# Minibinder variants against the autoproteolytic subunit of DNA polymerase V

The target is the autoproteolytic subunit of bacterial translesion error-prone DNA polymerase V.

Target sequence: MFDPPSPLLPPGVIGPADADAPELALPLLSNRVTCGFPSPAEDFYGENDALDLNRHCILNPVSTFFMRADTGISMINFGIYPDDTLIVDRSITPRHGHIVIAIWDSGFTCKQLQRRGRRFELHSGHPDYPPILVPPDMELEIWGVVTWNFRQLLGRKR

Starting binder sequence: HLGKNVLVFFSYILEPSPKSPEFQVIWIAFVVDLRTGEAKEYFFPEVEERLKFVEEVFEEVNQ

Co-folded model of the target and the binder:
């Protein structure tokens, strides 16, 4: 075994985005259904007759990674469940409201980045997980911005 | 087996909020039927609505 894992990759990274991901060209315009108001994403899709999920989800393939969500219940209020696949883009500048993979307490954690004045906080999506208040003299390191998560819905007996 | 071939993709958009200095989040679900290749895009003002919607999709595929 001569390819050691990169020390810069978080645990649970499946790999970089690659050309072997399924390419689905899907007609977007005929299937639009909303839960009550217009989507800004419609402006993004208005230039194409079909949705290619690789191109839609992976804007910067060299900086984008698939990663297994190992979050337990800590992020369920953001819709991230255990065993979801995360799409993480390392080229995006993190901003208030982004869900990020942060380096904290000698490990990687998935949190929502919040800016409070000149300070940052890392928020979980579950009430049992209080926010992390980043000290003002500490540099917060963000590994990447989570842009998507996905899961396959499998039928269950019962 | 109640097999189903549905992938659900989730994303979000940060929008400026007139009611708060924080961004308002618009939650997105793409439901892709892998057998037909058909996709539908759904938008939710609250993540709880998206969660409930996904539960309904899950129930439908278990029929």
């Amino acid at each position: 075994m001569f390819d050691p894992p990169s020390p810069l990759l978080p645990p649970g990274v499946i790999g970089p985005a690659d050309a072997d991901a399924p390419e689905l060209a899907l007609p977007l315009l005929s299937n639009r259904v909303t839960c009550g108001f217009p989507s800004p994403a419609e402006d993004f899709y208005g230039e194409n007759d079909a949705l290619d999920l690789n191109r839609h989800c992976i804007l910067n393939p060299v900086s984008t990674f698939f990663m297994r969500a190992d979050t337990g219940i800590s992020m369920i209020n953001f819709g991230i469940y255990p065993d979801d696949t995360l799409i993480v883009d390392r080229s995006i500048t993190p901003r208030h409201g982004h869900i990020v993979i942060a380096i904290w307490d000698s490990g990687f954690t998935c949190k929502q980045l919040q800016r409070r004045g000149r300070r940052f906080e890392l928020h979980s999506g579950h009430p049992d997980y209080p926010p992390i208040l980043v000290p003002p003299d500490m540099e917060l390191e963000i590994w990447g911005v989570v842009t998507w998560n996905f899961r396959q819905l499998l039928g269950r007996k019962r | 087996h109640l097999g189903k071939n549905v992938l659900v993709f989730f994303s979000y958009i940060l929008e400026p909020s007139p009611k708060s200095p924080e961004f308002q989040v618009i939650w997105i679900a793409f439901v892709v039927d892998l057998r037909t290749g058909e996709a539908k895009e759904y938008f939710f003002p609250e993540v709880e609505e998206r969660l409930k919607f996904v539960e309904e999709v899950f129930e439908e595929v278990n029929q």

All structures and binding outcomes described here are computed predictions, and none has been measured.

(1) F10Q, in the binder's first strand, scores below the starting design. F10 pairs its backbone with target N149 and rests against target N149 and R151. The mutant has no reliably modelled pose, so contacts cannot show whether losing the ring is the cause. The starting design remains the current lead.

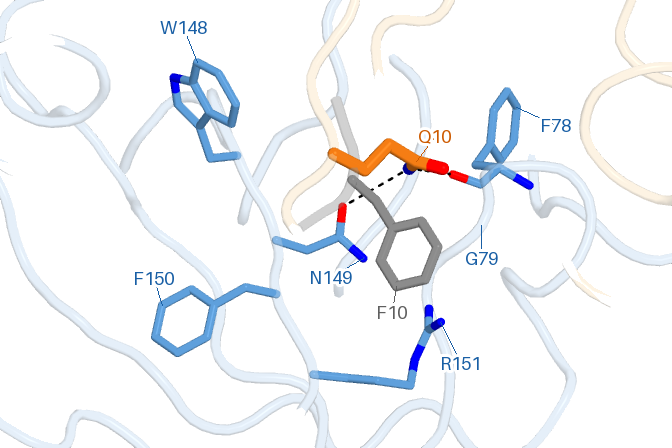
F10Q near target G79, N149 and R151, with the old side chain in gray, the new one in orange and target residues in blue. Throughout, dashed lines are the polar contacts of just the one model drawn; the text follows the consensus of the predictions, so the two can differ.

(2) With L14K, further along that strand, predicted binding is weaker. L14 lies against target G97 and H98, whereas the lysine mutant cannot be placed with confidence. A flexible, charged side chain may substitute poorly for compact nonpolar packing here.

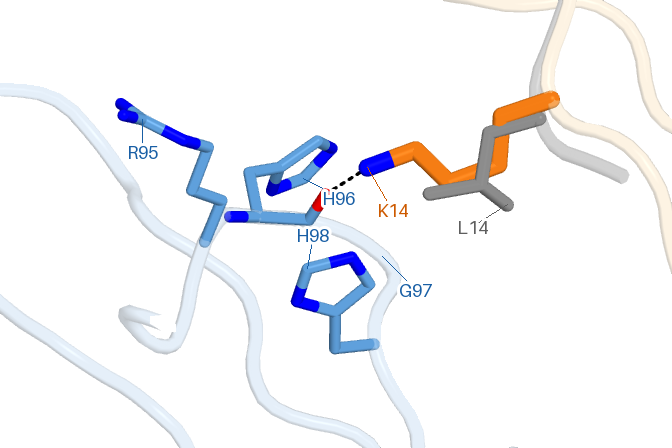
L14K beside target R95, H96, G97 and H98.

(3) Y12S, G37I and A39N together come out far behind in the prediction, without a dependable pose. In the first strand, Y12 contacts target H98 and I99 and hydrogen-bonds to the backbone of target I99 and V146. G37 and A39, in the binder's third strand, only graze the target around L26. Serine's short reach is a plausible cause, but the mutations are not tested separately.

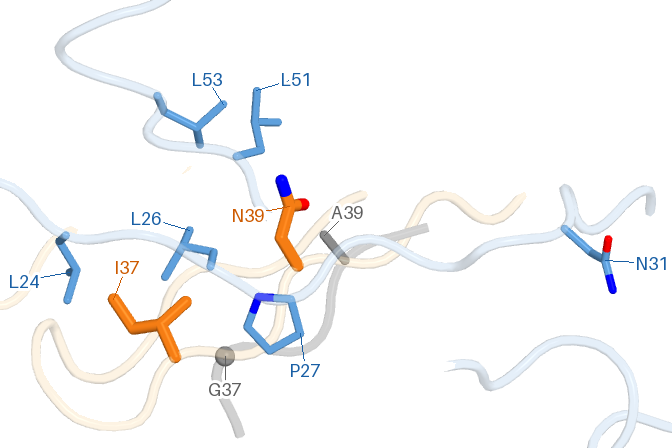
G37I and A39N near target L24, L26 and P27.

(4) The mutant combining F9L, Y12D and V32A is a poorer predicted binder, and its placement is uncertain. In the current lead, F9 sits among target L53, W148 and F150, Y12 bonds to the target backbone, and V32 in the second strand meets target L26. All three side chains shrink, probably reducing packing, although no single mutation can be blamed.

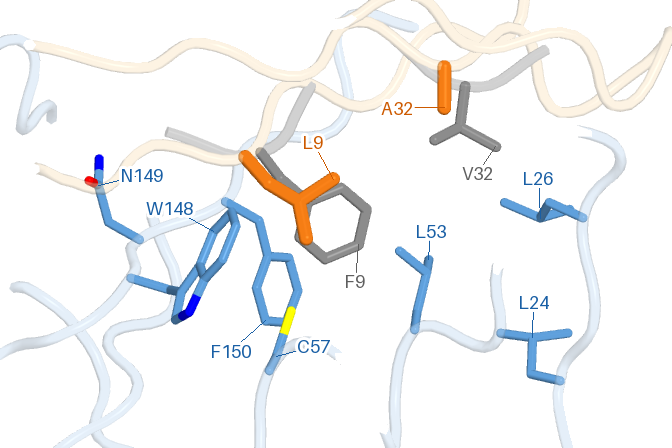
F9L and V32A with target L26, L53, W148 and F150.

(5) P45K, in a binder loop, leaves predicted binding about the same. Proline rests on target F37, while lysine only brushes it, suggesting that this contact contributes little. The mutation is not kept.

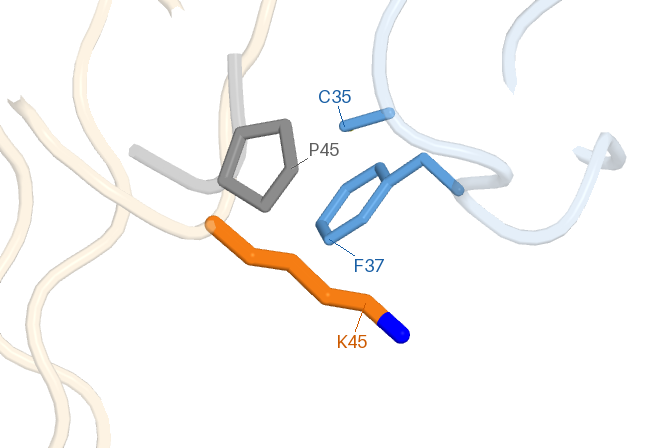
P45K beside target C35 and F37.

(6) F10N has a positive predicted effect and gives a new lead. Asparagine keeps the backbone pairing with target N149 and trades the ring's packing for a hydrogen bond to the backbone of target G79. That polar bond may explain the gain, though other contacts also move. Binder V25, W27 and L51 gain target G97, I99 and N77, respectively, while binder F30 leaves target W148 and binder V47 leaves target N77.

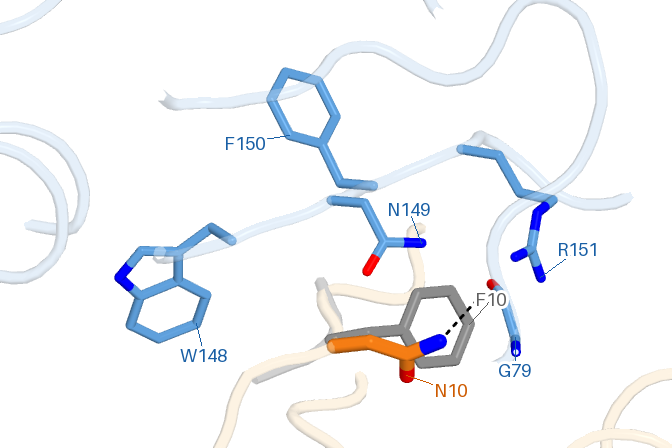
F10N with target G79, N149 and R151.

(7) F43Y, in the third strand, scores above the current lead and is carried forward. Phenylalanine lies against target F37, whereas tyrosine only skims target C35, which does not explain the gain. Elsewhere, binder K4 gains a backbone pairing with target G155 and binder N5 meets target L154, while binder W27 loses target I99. The benefit may be indirect, through longer strand pairing.

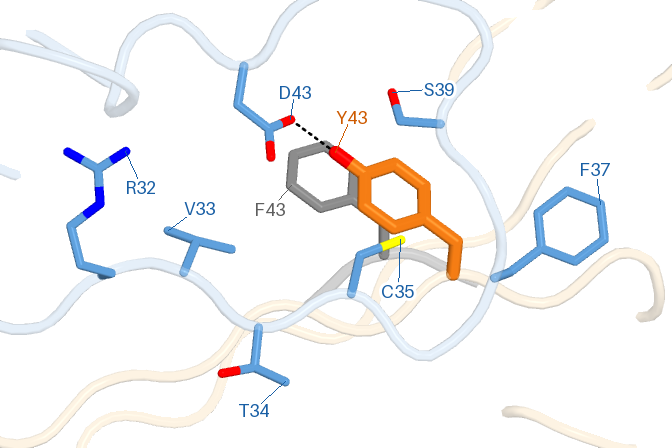
F43Y near target V33, C35 and F37.

(8) Predicted binding is much weaker with F9N, E22N and Y42N, and no trustworthy pose emerges. In the current lead, F9 nestles among target L53, C57, W148 and F150, loop residue E22 touches target H96, and Y42 has no persistent partner. A polar amide in the hydrophobic site of F9 is a likely liability, but its effect is not isolated.

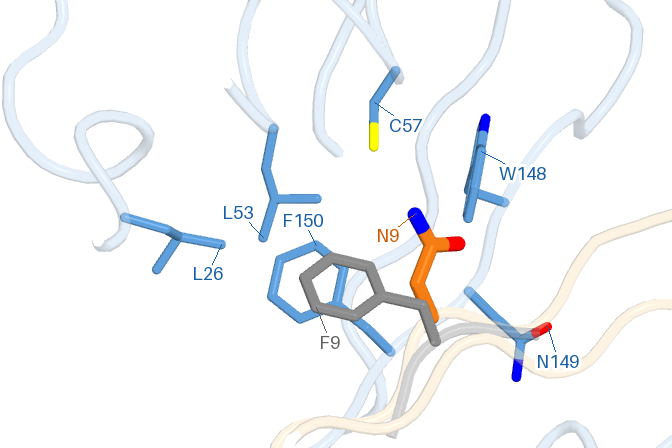
F9N, laid onto the earlier design's pose, among target L53, C57, W148 and F150.

(9) Y42F, in the third strand, comes out behind in the prediction. Neither ring holds a stable contact with the target, although binder V61 loses its packing against target L154. The contacts leave it unclear why removing the hydroxyl matters.

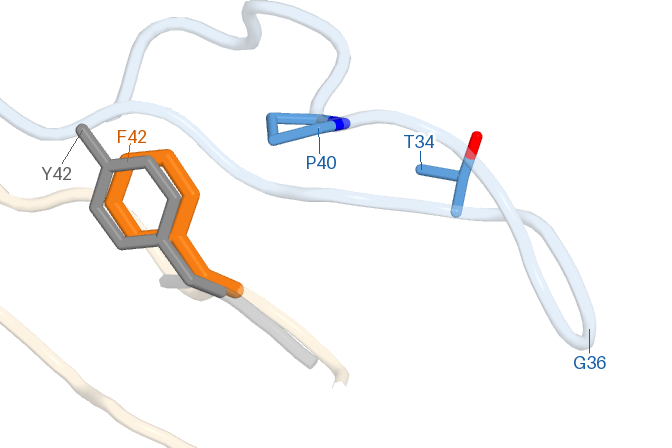
Y42F with target T34, G36 and P40.

(10) F30W, in the second strand, scores about level with the current lead and is not adopted. F30 contacts target L53, and the larger indole also reaches target H56 and W148. Binder Y12 and W27 gain packing against target V146 and I99, respectively, while binder V61 loses target L154. The added contact brings no clear predicted advantage.

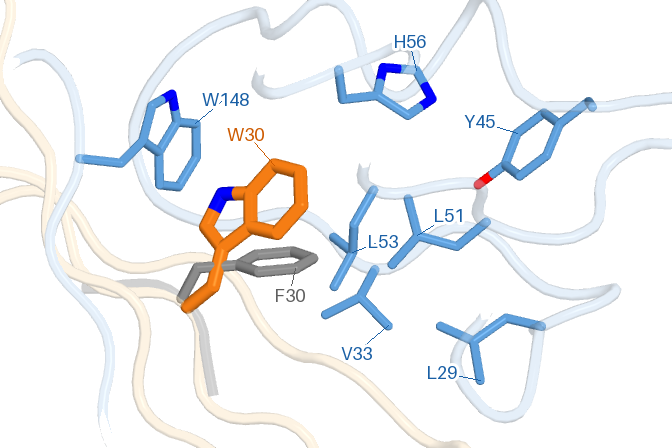
F30W among target L51, L53, H56 and W148.

(11) N10Q yields a better predicted binder and becomes the current lead. Glutamine retains the hydrogen bonds to target G79 and N149 and also packs against G79, plausibly because of its extra methylene. The same residue fares worse in mutant 1, where the comparison is with phenylalanine and the binder lacks F43Y. Its value therefore appears to depend on the surrounding sequence.

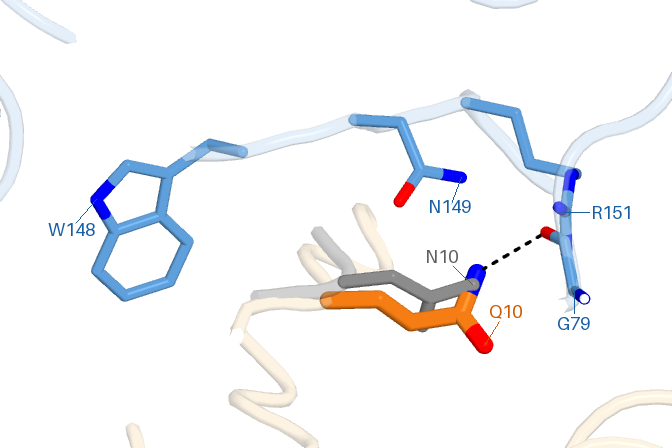
N10Q beside target G79, W148, N149 and R151.

(12) The predicted effect of F30L is roughly neutral, and the current lead stands. Leucine keeps the contacts with target L51 and W148 but gives up target L53 and H56, while binder E22 loses target H96. Taken with F30W, this suggests that position 30 accepts hydrophobic side chains of varied size.

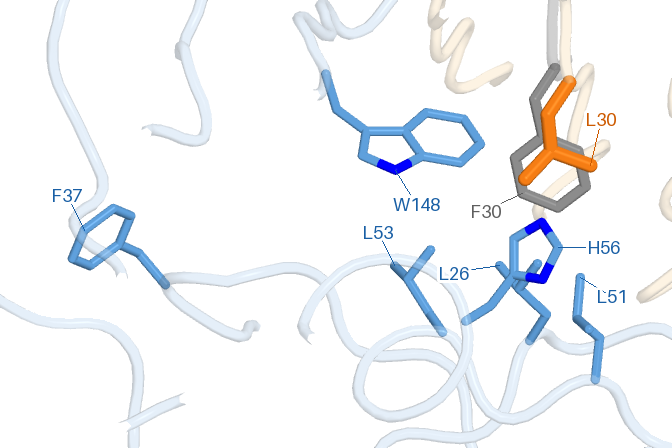
F30L near target L51, L53, H56 and W148.

(13) R35E, in a binder loop, has a strongly negative predicted effect. Neither residue engages the target consistently. Elsewhere, binder K4, F30 and V47 lose packing against target G155, H56 and F78, respectively, while binder V6, R50 and V61 gain contacts with target L153, N77 and G155. The charge reversal may act indirectly, but these exchanges do not account for so large a drop.

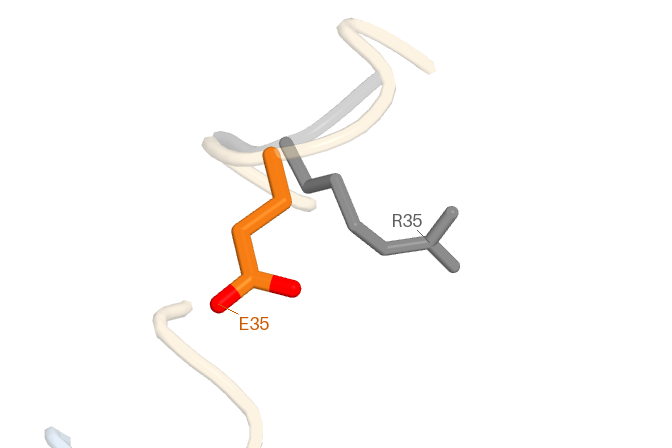
R35E, with no target residue near enough to be drawn.

(14) F23D, in another loop, scores far below the current lead. Phenylalanine leans on target R95, whereas aspartate makes only glancing contact with target H96, and the binder shifts. Binder K4, V47 and F58 lose packing against target G155, F78 and L153, respectively, as binder W27, V32 and L34 gain target I99, L26 and Q152. Losing the R95 contact without a replacement may unsettle the pose.

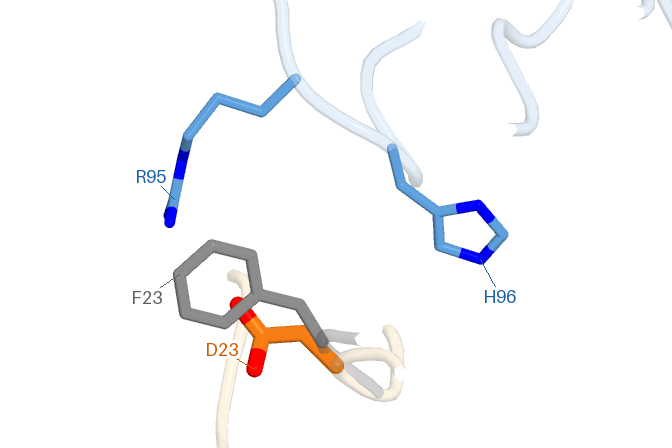
F23D beside target R95 and H96.

(15) Combining L7F, E22R and F58P gives a much poorer predicted binder with no well-defined pose. In the current lead, L7 contacts target L24 and Q152, E22 meets target H96 and R115, and F58 rests on target L153. Phenylalanine could crowd the first strand, arginine could repel target R115, and proline could break the binder's helix. Their contributions cannot be separated.

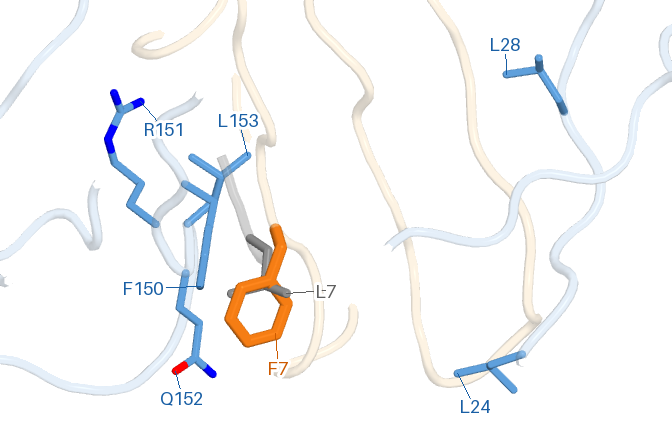
L7F near target L24, L28 and Q152.

(16) F23D, F30L and R35E together come out ahead in the prediction, and all are kept. D23 replaces the ring's packing against target R95 with a salt bridge, and binder L14 also reaches R95. L30 retains target W148 but gives up target L51, L53 and H56, while position 35 still has no lasting partner. Individually, F23D and R35E are strongly negative and F30L is neutral, so the effects are not additive. The salt bridge, absent with F23D alone, may contribute, but the gain belongs to the combination.

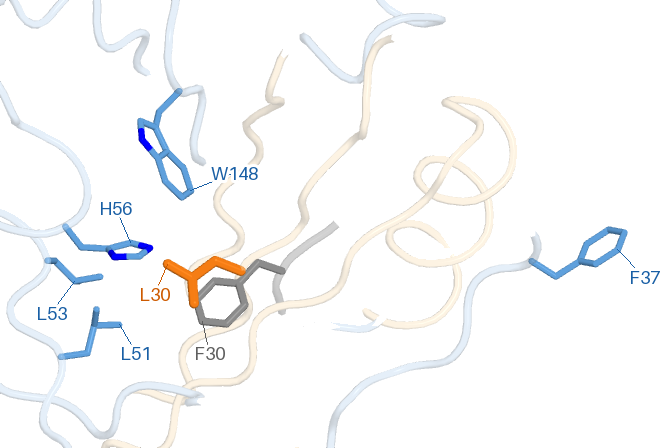
F30L with target L51, L53, H56 and W148.

Mutant 16 is the best design overall. It carries F10Q, F23D, F30L, R35E and F43Y relative to the start, its predicted binding is far stronger, and its interface is modelled with confidence.

Final binder sequence: HLGKNVLVFQSYILEPSPKSPEDQVIWIALVVDLETGEAKEYYFPEVEERLKFVEEVFEEVNQ

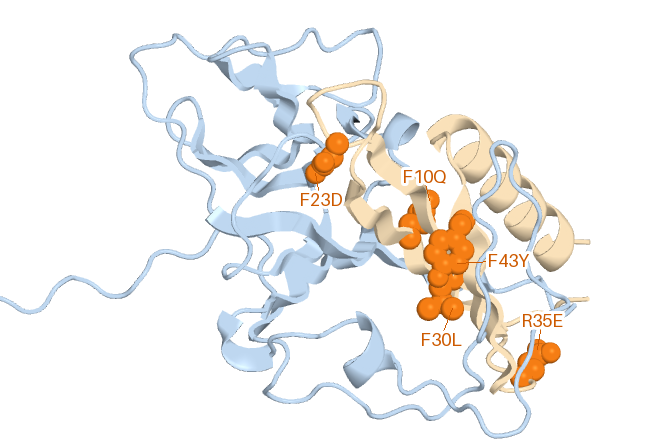
The final complex, with the target in pale blue, the binder in pale orange and side chains that differ from the start as orange spheres.

The predictions favor a binder whose first strand pairs with the target's C-terminal stretch, joining the backbones of binder positions 4, 6, 8 and 10 to target G155, L153, R151 and N149. Along that strand, the preferred designs keep an aromatic F9 against target L53, C57, W148 and F150, a tyrosine at 12 that reaches the backbone of target I99 and V146, and a nonpolar L14 against target G97 and H98. Position 10 suits an amide that bonds to target G79, with glutamine preferred once binder Y43 is present.

Around this strand, the favored interface places hydrophobic binder W27 and V47 on target F78, binder F58 and V61 on target L153, and a leucine or aromatic residue at 30 near target W148. Acidic binder E22 and D23 pair with target R115 and R95, although D23 is favored only alongside L30 and E35.

The predictions disfavor lysine at binder position 14, removal of the Y42 hydroxyl, and F23D or R35E alone. They also disfavor the tested combinations that shrink F9 or Y12 or put proline in the helix. Extra contact does not reliably improve predicted binding, and a mutation that fares poorly alone can belong to a better combination.